# Minibinder candidates against PqqD, a coenzyme PQQ synthesis protein

An arginine followed by two tyrosines sits on the edge strand of this target, and the middle residue, a tyrosine, is the most distinctive feature of the site. Its broad aromatic ring offers a surface to pack on and a hydroxyl for hydrogen bonding, while the strand's backbone is open to pairing. The target is PqqD, from Spirochaetota, and the binder is a 92-residue minibinder.

Target sequence: MIKLHSGLGLSEIDGETVILDSRSGRYYALNGTGSRMLALVLEKGSVAAMLEAMSAEYDVPEDVLAKDWDTLRKELSSRNLLESGA

Starting binder sequence: SEEERIQRAVDELGLGLVRPIKKEKVSEDYSEKQVNKIVKAMKKILPEKLKEYGHEDLIPLVSNISFDPETLKVIFKLGGQEYYLEREDINV

The two are predicted to dock like this:
Amino acid sequence: MIKLHSGLGLSEIDGETVILDSRSGRYYALNGTGSRMLALVLEKGSVAAMLEAMSAEYDVPEDVLAKDWDTLRKELSSRNLLESGA
Amino acid sequence: SEEERIQRAVDELGLGLVRPIKKEKVSEDYSEKQVNKIVKAMKKILPEKLKEYGHEDLIPLVSNISFDPETLKVIFKLGGQEYYLEREDINV
Repeated sequence: MIKLHSGLGLSEIDGETVILDSRSGRYYALNGTGSRMLALVLEKGSVAAMLEAMSAEYDVPEDVLAKDWDTLRKELSSRNLLESGA
Repeated sequence: SEEERIQRAVDELGLGLVRPIKKEKVSEDYSEKQVNKIVKAMKKILPEKLKEYGHEDLIPLVSNISFDPETLKVIFKLGGQEYYLEREDINV
């Protein structure tokens, strides 16, 4: 179960996701598949469900998408953007 | 006072004050469409965060939200001073 830190501000505009971390005054911008992956995993609450949806939408094998997700997840985690226990 | 409430919001949002300092260039091309998306997103996020911290009355004092493609900062005015939010990259 994936959940963003509760203190973040988030908005998705036309395939781009902007995240404001008010703890530090830093913002992040995701686009392309990274933005879509994040939106879907938050919506569906399941990495498996997100990967299935992404694979169907982009006609890309799930194992490729799983690697992309693992990279994104690690980046989000290293910046303390994910809730613990998610 | 309004000035004290503005300073409290600045502290709670981690805002940096815009000052005349040496710019650090970032080598990225941004289309007008991409710039508009970032600005539109911040126009939604900043009022929501102000409201969350109990500063809904300061929302009308936020103006001139813009994006500087040279530094990748989002810059805006709050109560007569300019502040910024710093871009951080995510490697995907």

Every structure and every binding outcome below was computed; nothing here was measured at the bench.

The tyrosine is Tyr27, flanked by Arg26 and Tyr28. In the starting model, binder strand 3 (Leu85 to Ile90) paired with this edge. Helix 2 lay across a second patch, where Ile45 filled a greasy pocket made by the target's Gly9, Leu10, Ser11, Val18 and Leu20. This starting binder was the first reference.

## L13M + E86T

Binding of this candidate to the target, given L13M + E86T, was predicted to stay about level, and the reference was kept. Leu13, on helix 1, had only grazed the target's Ser22 and Gly25; Met13 packed against Ser22 and paired with Gly25 through its backbone. At position 86, on strand 3, backbone pairing with Gly25 and Tyr27 survived the change to threonine. Probably little changed because one hydrophobic side chain replaced another and the strand pairing stayed intact.

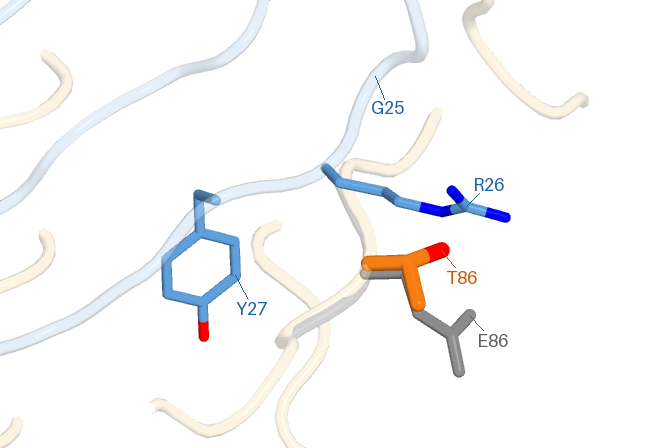
Close-up of E86T, with the old side chain in gray, the new one in orange, and target residues Gly25, Arg26 and Tyr27 in blue. Throughout, dashed lines are the polar contacts of just the one model drawn; the text goes by what most predictions agree on, which may be fewer bonds.

## I38R + E48R

Binding after I38R + E48R was predicted to be far weaker, so neither substitution was kept. Ile38, on helix 2, had packed on Tyr27. Arg38 still did, and added a salt bridge to the target's Glu16, while Arg48 hydrogen-bonded to the backbone of Leu10. Binder Lys37 lost its packing on Glu16. The new contacts looked favorable, so they do not explain the fall; a possible cause is the cost of placing a charge where a greasy side chain had been.

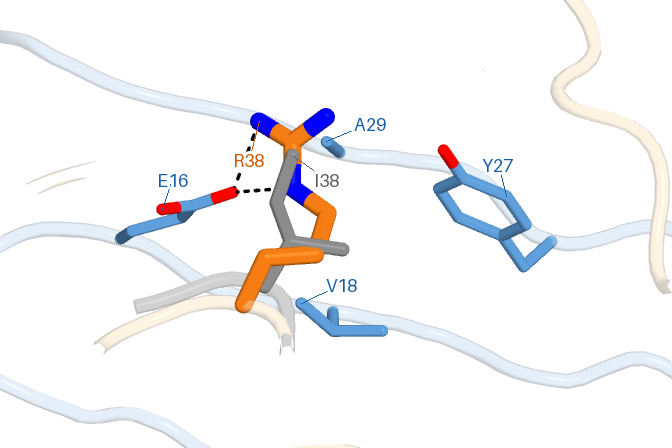
Close-up of I38R, with target residues Glu16, Val18, Tyr27 and Ala29.

## R8K + R87Y

With R8K + R87Y, the binder likely ranked alongside the reference, which was left unchanged. Residue 8, on helix 1, had no lasting contact with the target as arginine or as lysine. On strand 3, Arg87 had packed on Tyr27, and Tyr87 did the same. That shared contact may be why the prediction hardly moved.

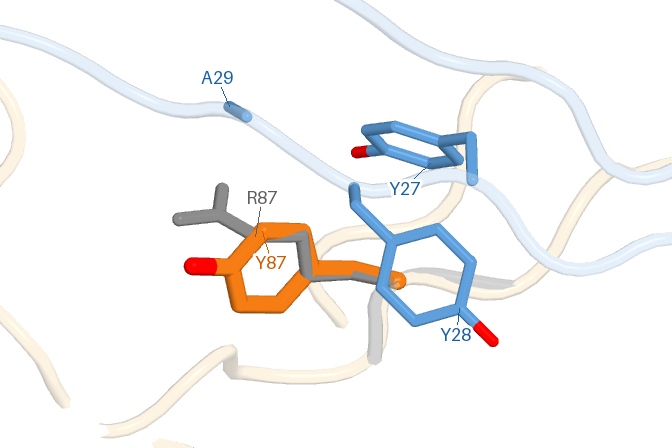
Close-up of R87Y, with target residues Tyr27, Tyr28 and Ala29.

## Y53M + R87I

The Y53M + R87I candidate was predicted to bind much more weakly than the reference, and it was dropped. Tyr53, on helix 2, had hydrogen-bonded to the target's Ser22, and Arg87 had packed on Tyr27. No trustworthy model of the new complex emerged, so the replacement contacts are unknown. Methionine cannot make the tyrosine's hydroxyl hydrogen bond, which may have contributed, but the two substitutions cannot be separated.

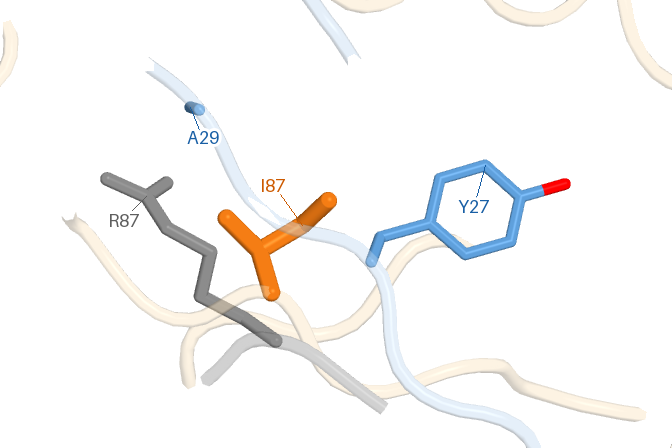
Close-up of R87I, with target residues Tyr27 and Ala29.

## K49Q + E88H

The K49Q + E88H candidate's engagement with the target likely intensified, and both substitutions were carried into a new reference. Lys49, on helix 2, had hydrogen-bonded to the backbone of Gly7; Gln49 instead packed on Gly9 and Leu20 and hydrogen-bonded to Ser22. On strand 3, Glu88 had held Arg26 by a salt bridge. His88 replaced that with a hydrogen bond, still packing on Arg26 and Tyr28 and pairing with Tyr27 through its backbone. Leu13 now packed on Ser22 and paired with Gly25, and Tyr53 moved its hydrogen bond to the backbone of Gly7. The gain plausibly reflects a neutral, polar side chain at 49 suiting this mixed patch, though E88H may share the credit.

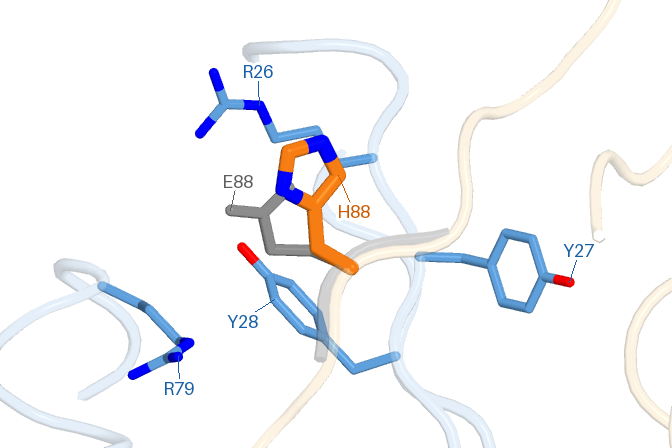
Close-up of E88H, with target residues Arg26, Tyr27, Tyr28 and Arg79.

## K73E + V74T

K73E + V74T made predicted binding weaker, and the reference stood. Both positions are on strand 2. Lys73 had only brushed Tyr27, and Glu73 made no lasting contact. Val74 had packed on Tyr27; Thr74 kept that and added a hydrogen bond to it. The binder also shifted on the target, costing Leu13 its contacts with Ser22 and Gly25, and Lys37 its hydrogen bond to the backbone of Asp14. Those losses may have outweighed the local gain.

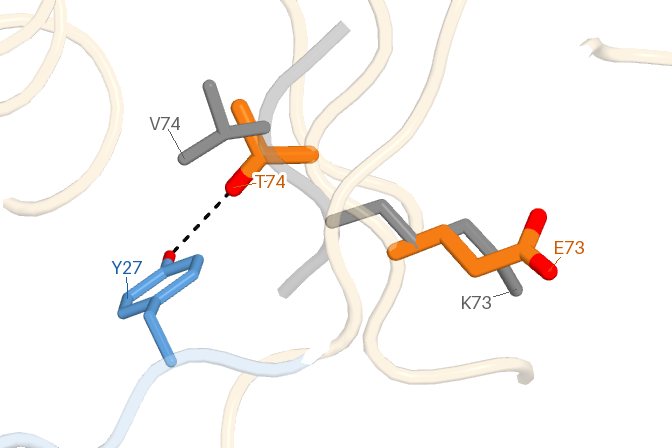
Close-up of V74T and K73E, with target residue Tyr27.

## L85Y + E86G

Binding of the binder to the target, given L85Y + E86G, was predicted to drop, and the reference stayed in place. On strand 3, Tyr85 packed on Leu20 and Gly25 just as Leu85 had, and Gly86 preserved the backbone pairing with Gly25 and Tyr27. Elsewhere, Leu13 lost its pairing with Gly25, and Gln49 its packing on Leu20. The larger tyrosine may have fitted less comfortably than leucine, but E86G could also have contributed.

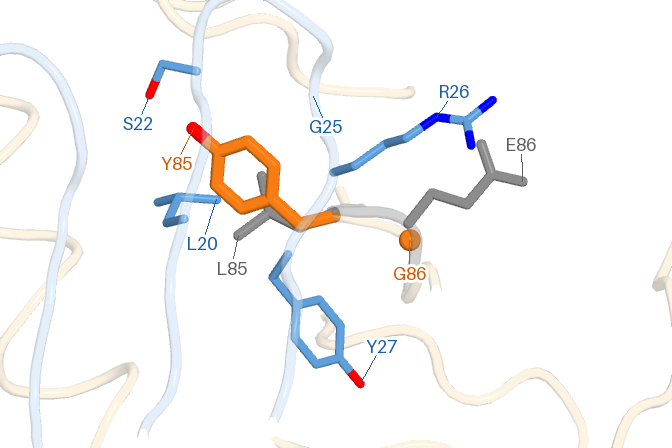
Close-up of L85Y and E86G, with target residues Leu20, Ser22, Gly25, Arg26 and Tyr27.

## I45N + E86I

Binding after I45N + E86I was predicted to be far weaker, and neither substitution was retained. Ile45, on helix 2, had packed on Gly9, Leu10, Ser11, Val18 and Leu20. Asn45 kept only Gly9 and Leu20 as packing partners, adding hydrogen bonds to Ser11 and to the backbone of Gly9. Ile86 held the strand pairing. The likeliest reason is that a polar side chain suited this greasy pocket poorly, with E86I an unresolved second factor.

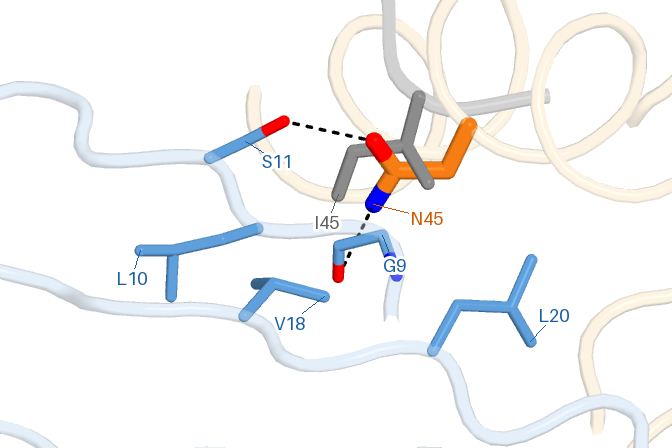
Close-up of I45N, with target residues Gly9, Leu10, Ser11, Val18 and Leu20.

## Q34R + L46W

With Q34R + L46W, the binder likely ranked far below the reference, which did not change. Both positions are on helix 2 and had been marginal, Gln34 near Glu16 and Leu46 near Leu20. Arg34 formed a salt bridge with Glu16, and Trp46 packed on Leu20. The only contact lost elsewhere was the backbone hydrogen bond from Asn91 to Glu75. These contacts do not account for so large a fall.

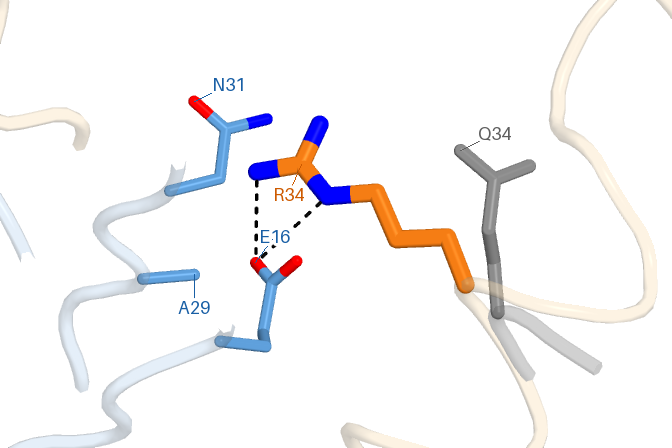
Close-up of Q34R, with target residues Glu16, Ala29 and Asn31.

## L13F + N91Y

The L13F + N91Y candidate was predicted to bind more weakly than the reference, and it was set aside. Phe13 reproduced Leu13's contacts, packing on Ser22 and pairing with Gly25. In the loop after strand 3, Asn91 had made a backbone hydrogen bond to Glu75; Tyr91 lost it and only skimmed Thr71 and Glu75. That loss may have mattered, though the bulkier Phe13 was not tested alone.

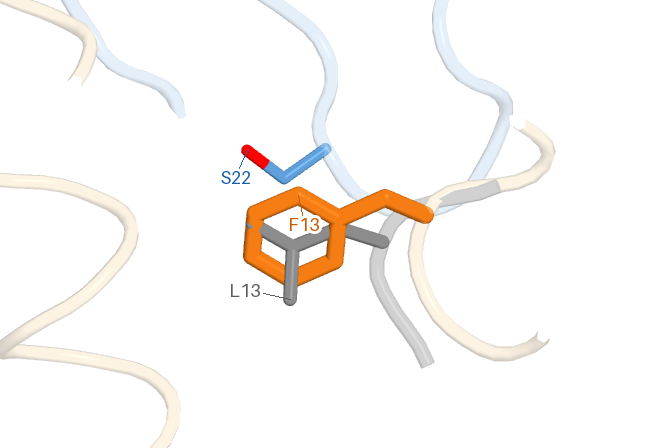
Close-up of L13F, with target residue Ser22.

## I38V + E52N

The I38V + E52N candidate's engagement with the target likely faded, so the reference remained. On helix 2, Ile38 had lightly touched Val18 and Tyr27, whereas Val38 packed on Tyr27 alone. Glu52 had grazed Ser6, and Asn52 had no lasting contact. Valine's smaller side chain may have covered less of the greasy surface, but the contact changes were small.

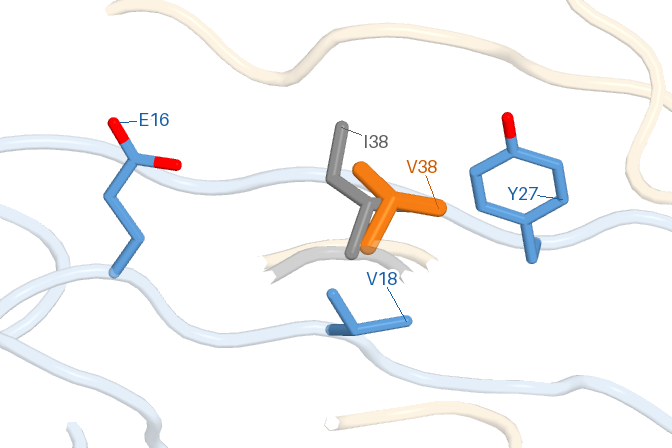
Close-up of I38V, with target residues Glu16, Val18 and Tyr27.

## A41T + Y53D

A41T + Y53D made predicted binding weaker, and both were left behind. On helix 2, Ala41 had packed on Val18; Thr41 met Gly9 and Leu20 instead as the binder shifted. Tyr53 had packed on Ser22 and hydrogen-bonded to the backbone of Gly7, and Asp53 made no lasting contact. Losing the aromatic ring at 53 is a plausible cause, but the contribution of A41T is unknown.

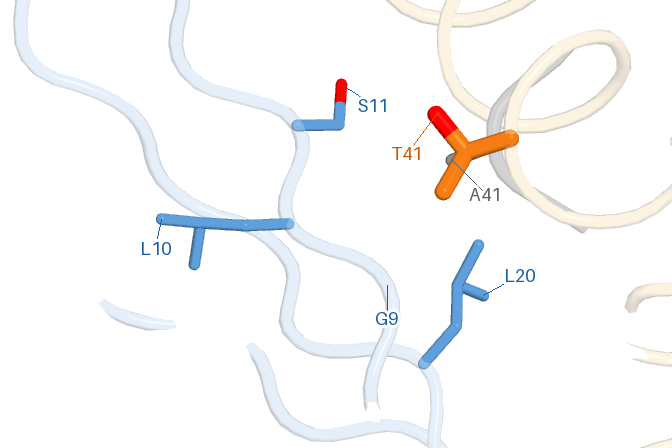
Close-up of A41T, the old binder laid onto the new pose, with target residues Gly9, Leu10, Ser11 and Leu20.

## E86R + R87I

Binding of the binder to the target, given E86R + R87I, was predicted to drop sharply, and the reference held. Glu86 had paired through its backbone with Gly25 and Tyr27, and Arg87 had packed on Tyr27. The new complex could not be modelled reliably. Arg86 would bring positive charge near the target's Arg26, a possible source of repulsion.

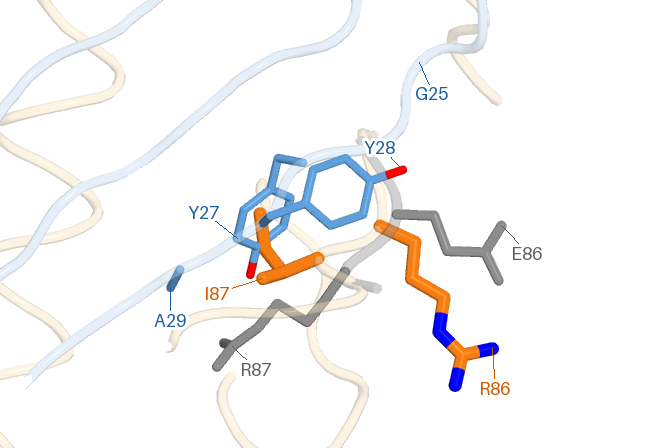
Close-up of E86R and R87I, the variant laid onto the earlier design's pose, with target residues Gly25, Tyr27, Tyr28 and Ala29.

## Q49E + F67E

Binding after Q49E + F67E was predicted to be weaker, and Gln49 and Phe67 stayed in the reference. Glu49 kept its packing on Gly9 but lost Leu20 and the hydrogen bond to Ser22. On strand 1, Phe67 had barely met Tyr27, while Glu67 hydrogen-bonded to it. Leu72 also lost its backbone hydrogen bond to Tyr27. A negative charge at 49 probably suited the patch less well than a neutral amide.

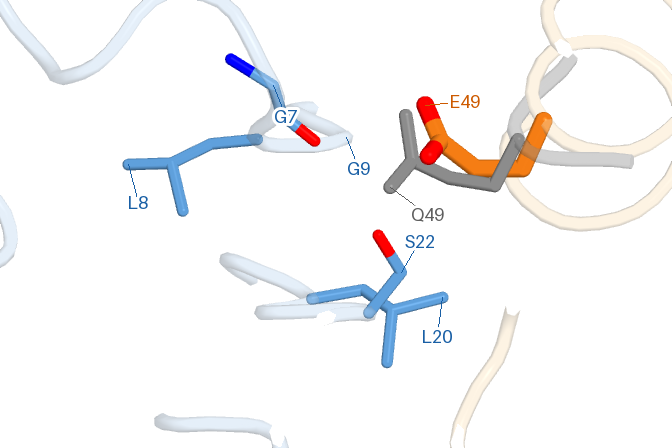
Close-up of Q49E, with target residues Gly7, Leu8, Gly9, Leu20 and Ser22.

## L13Q + L85K

With L13Q + L85K, the binder likely ranked far below the reference, and neither was adopted. Leu13 had packed on Ser22 and paired with Gly25, and Leu85 had packed on Leu20 and Gly25. The model of the new complex was too uncertain to read contacts from. Both substitutions replaced a hydrophobic side chain with a polar or charged one, a likely reason for the collapse.

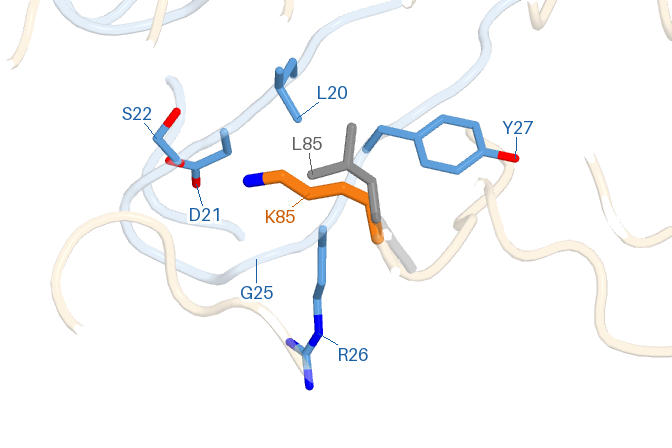
Close-up of L85K, with target residues Leu20, Asp21, Ser22, Gly25, Arg26 and Tyr27.

## V74P + D89S

The V74P + D89S candidate was predicted to bind much more weakly than the reference, which was retained. Pro74 still packed on Tyr27, and Ser89 kept the backbone hydrogen bond to Arg79. However, Leu72 lost its backbone hydrogen bond to Tyr27, and Asn91 its own to Glu75. Proline lacks a backbone NH and often disrupts strands, which may explain much of the fall.

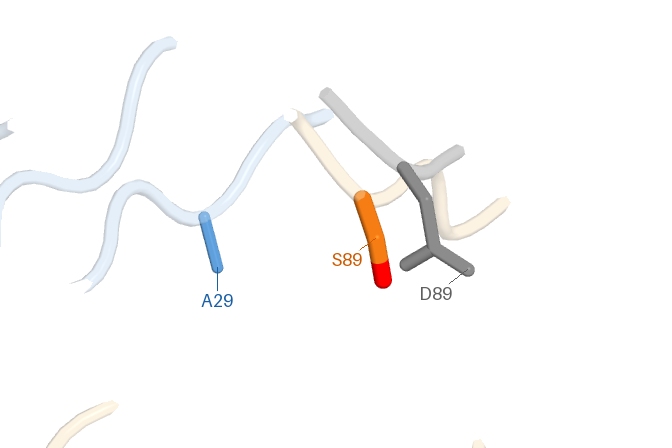
Close-up of D89S, with target residue Ala29.

## K44N + R87H

The K44N + R87H candidate's engagement with the target likely intensified, and both substitutions joined the reference. On helix 2, Lys44 had only brushed Ser11, and Asn44 hydrogen-bonded to it. On strand 3, His87 kept the packing on Tyr27 and added a hydrogen bond. Lys37 also gained a salt bridge with Glu16, while Leu13 lost its pairing with Gly25 and Gln49 its packing on Leu20. An aromatic, polar side chain at 87 plausibly suited Tyr27, but the two substitutions were not tested apart.

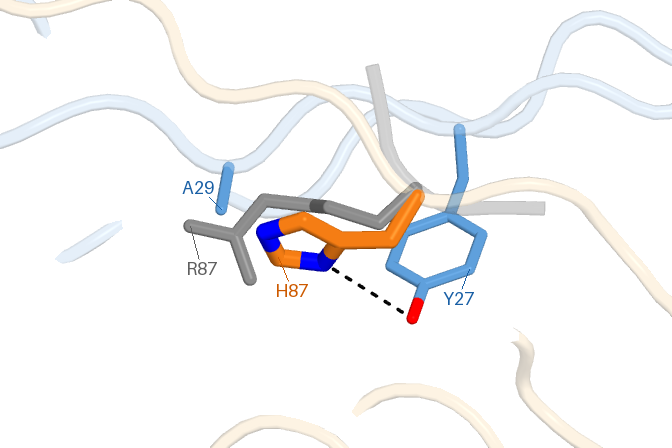
Close-up of R87H, with target residues Tyr27 and Ala29.

## P20K + L72G

P20K + L72G made predicted binding stronger, and both were carried forward. Residue 20, in a loop, had no lasting contact before or after. On strand 2, Leu72 had none either, and Gly72 only skimmed Tyr27. The gains lay elsewhere: Leu13 paired again with Gly25, Gln49 packed again on Leu20, and Val74 made a backbone hydrogen bond to Tyr27. Glu86 lost a salt bridge with Arg26. The direct contacts do not say which substitution helped.

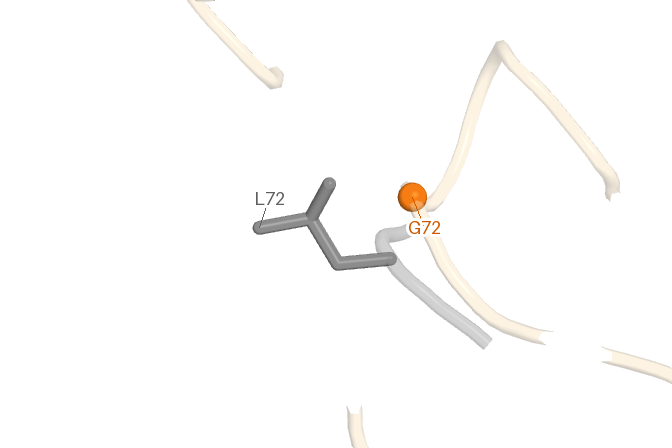
Close-up of L72G, with no target residue close enough to be drawn.

## The final design

The best candidate carried P20K, K44N, K49Q, L72G, R87H and E88H, and was predicted to bind far more strongly than the starting binder.

Final binder sequence: SEEERIQRAVDELGLGLVRKIKKEKVSEDYSEKQVNKIVKAMKNILPEQLKEYGHEDLIPLVSNISFDPETGKVIFKLGGQEYYLEHHDINV

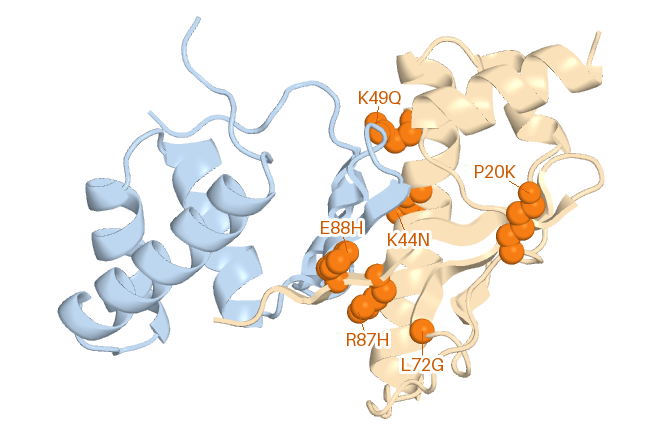
The whole final complex, target in pale blue and binder in pale orange, with side chains that differ from the start shown as orange spheres.

## What this target wants from a binder

The predictions favored a strand paired along Gly25 to Asn31 and a helix set into the groove around Leu20. At binder position 45, they favored a greasy side chain. Leucine served well at 85, and leucine or methionine at 13; polar replacements such as asparagine at 45, glutamine at 13 and lysine at 85 came with large predicted losses, always alongside a second substitution. Ile38 also outranked its valine and arginine replacements, again in pairs.

Facing Tyr27, position 87 favored histidine, tolerated arginine or tyrosine, and fared badly in both pairs containing isoleucine. Position 49 favored glutamine over lysine or glutamate, and position 53 favored tyrosine, again judged only from paired substitutions. Asparagine at 44 and histidine at 88 belonged to improved pairs. On strand 2, proline at 74 was best avoided. Finally, salt bridges to Glu16 from new arginines at 34 and 38 accompanied large predicted losses, whereas one from the existing Lys37 accompanied a gain, so a new contact alone was no guarantee of stronger predicted binding.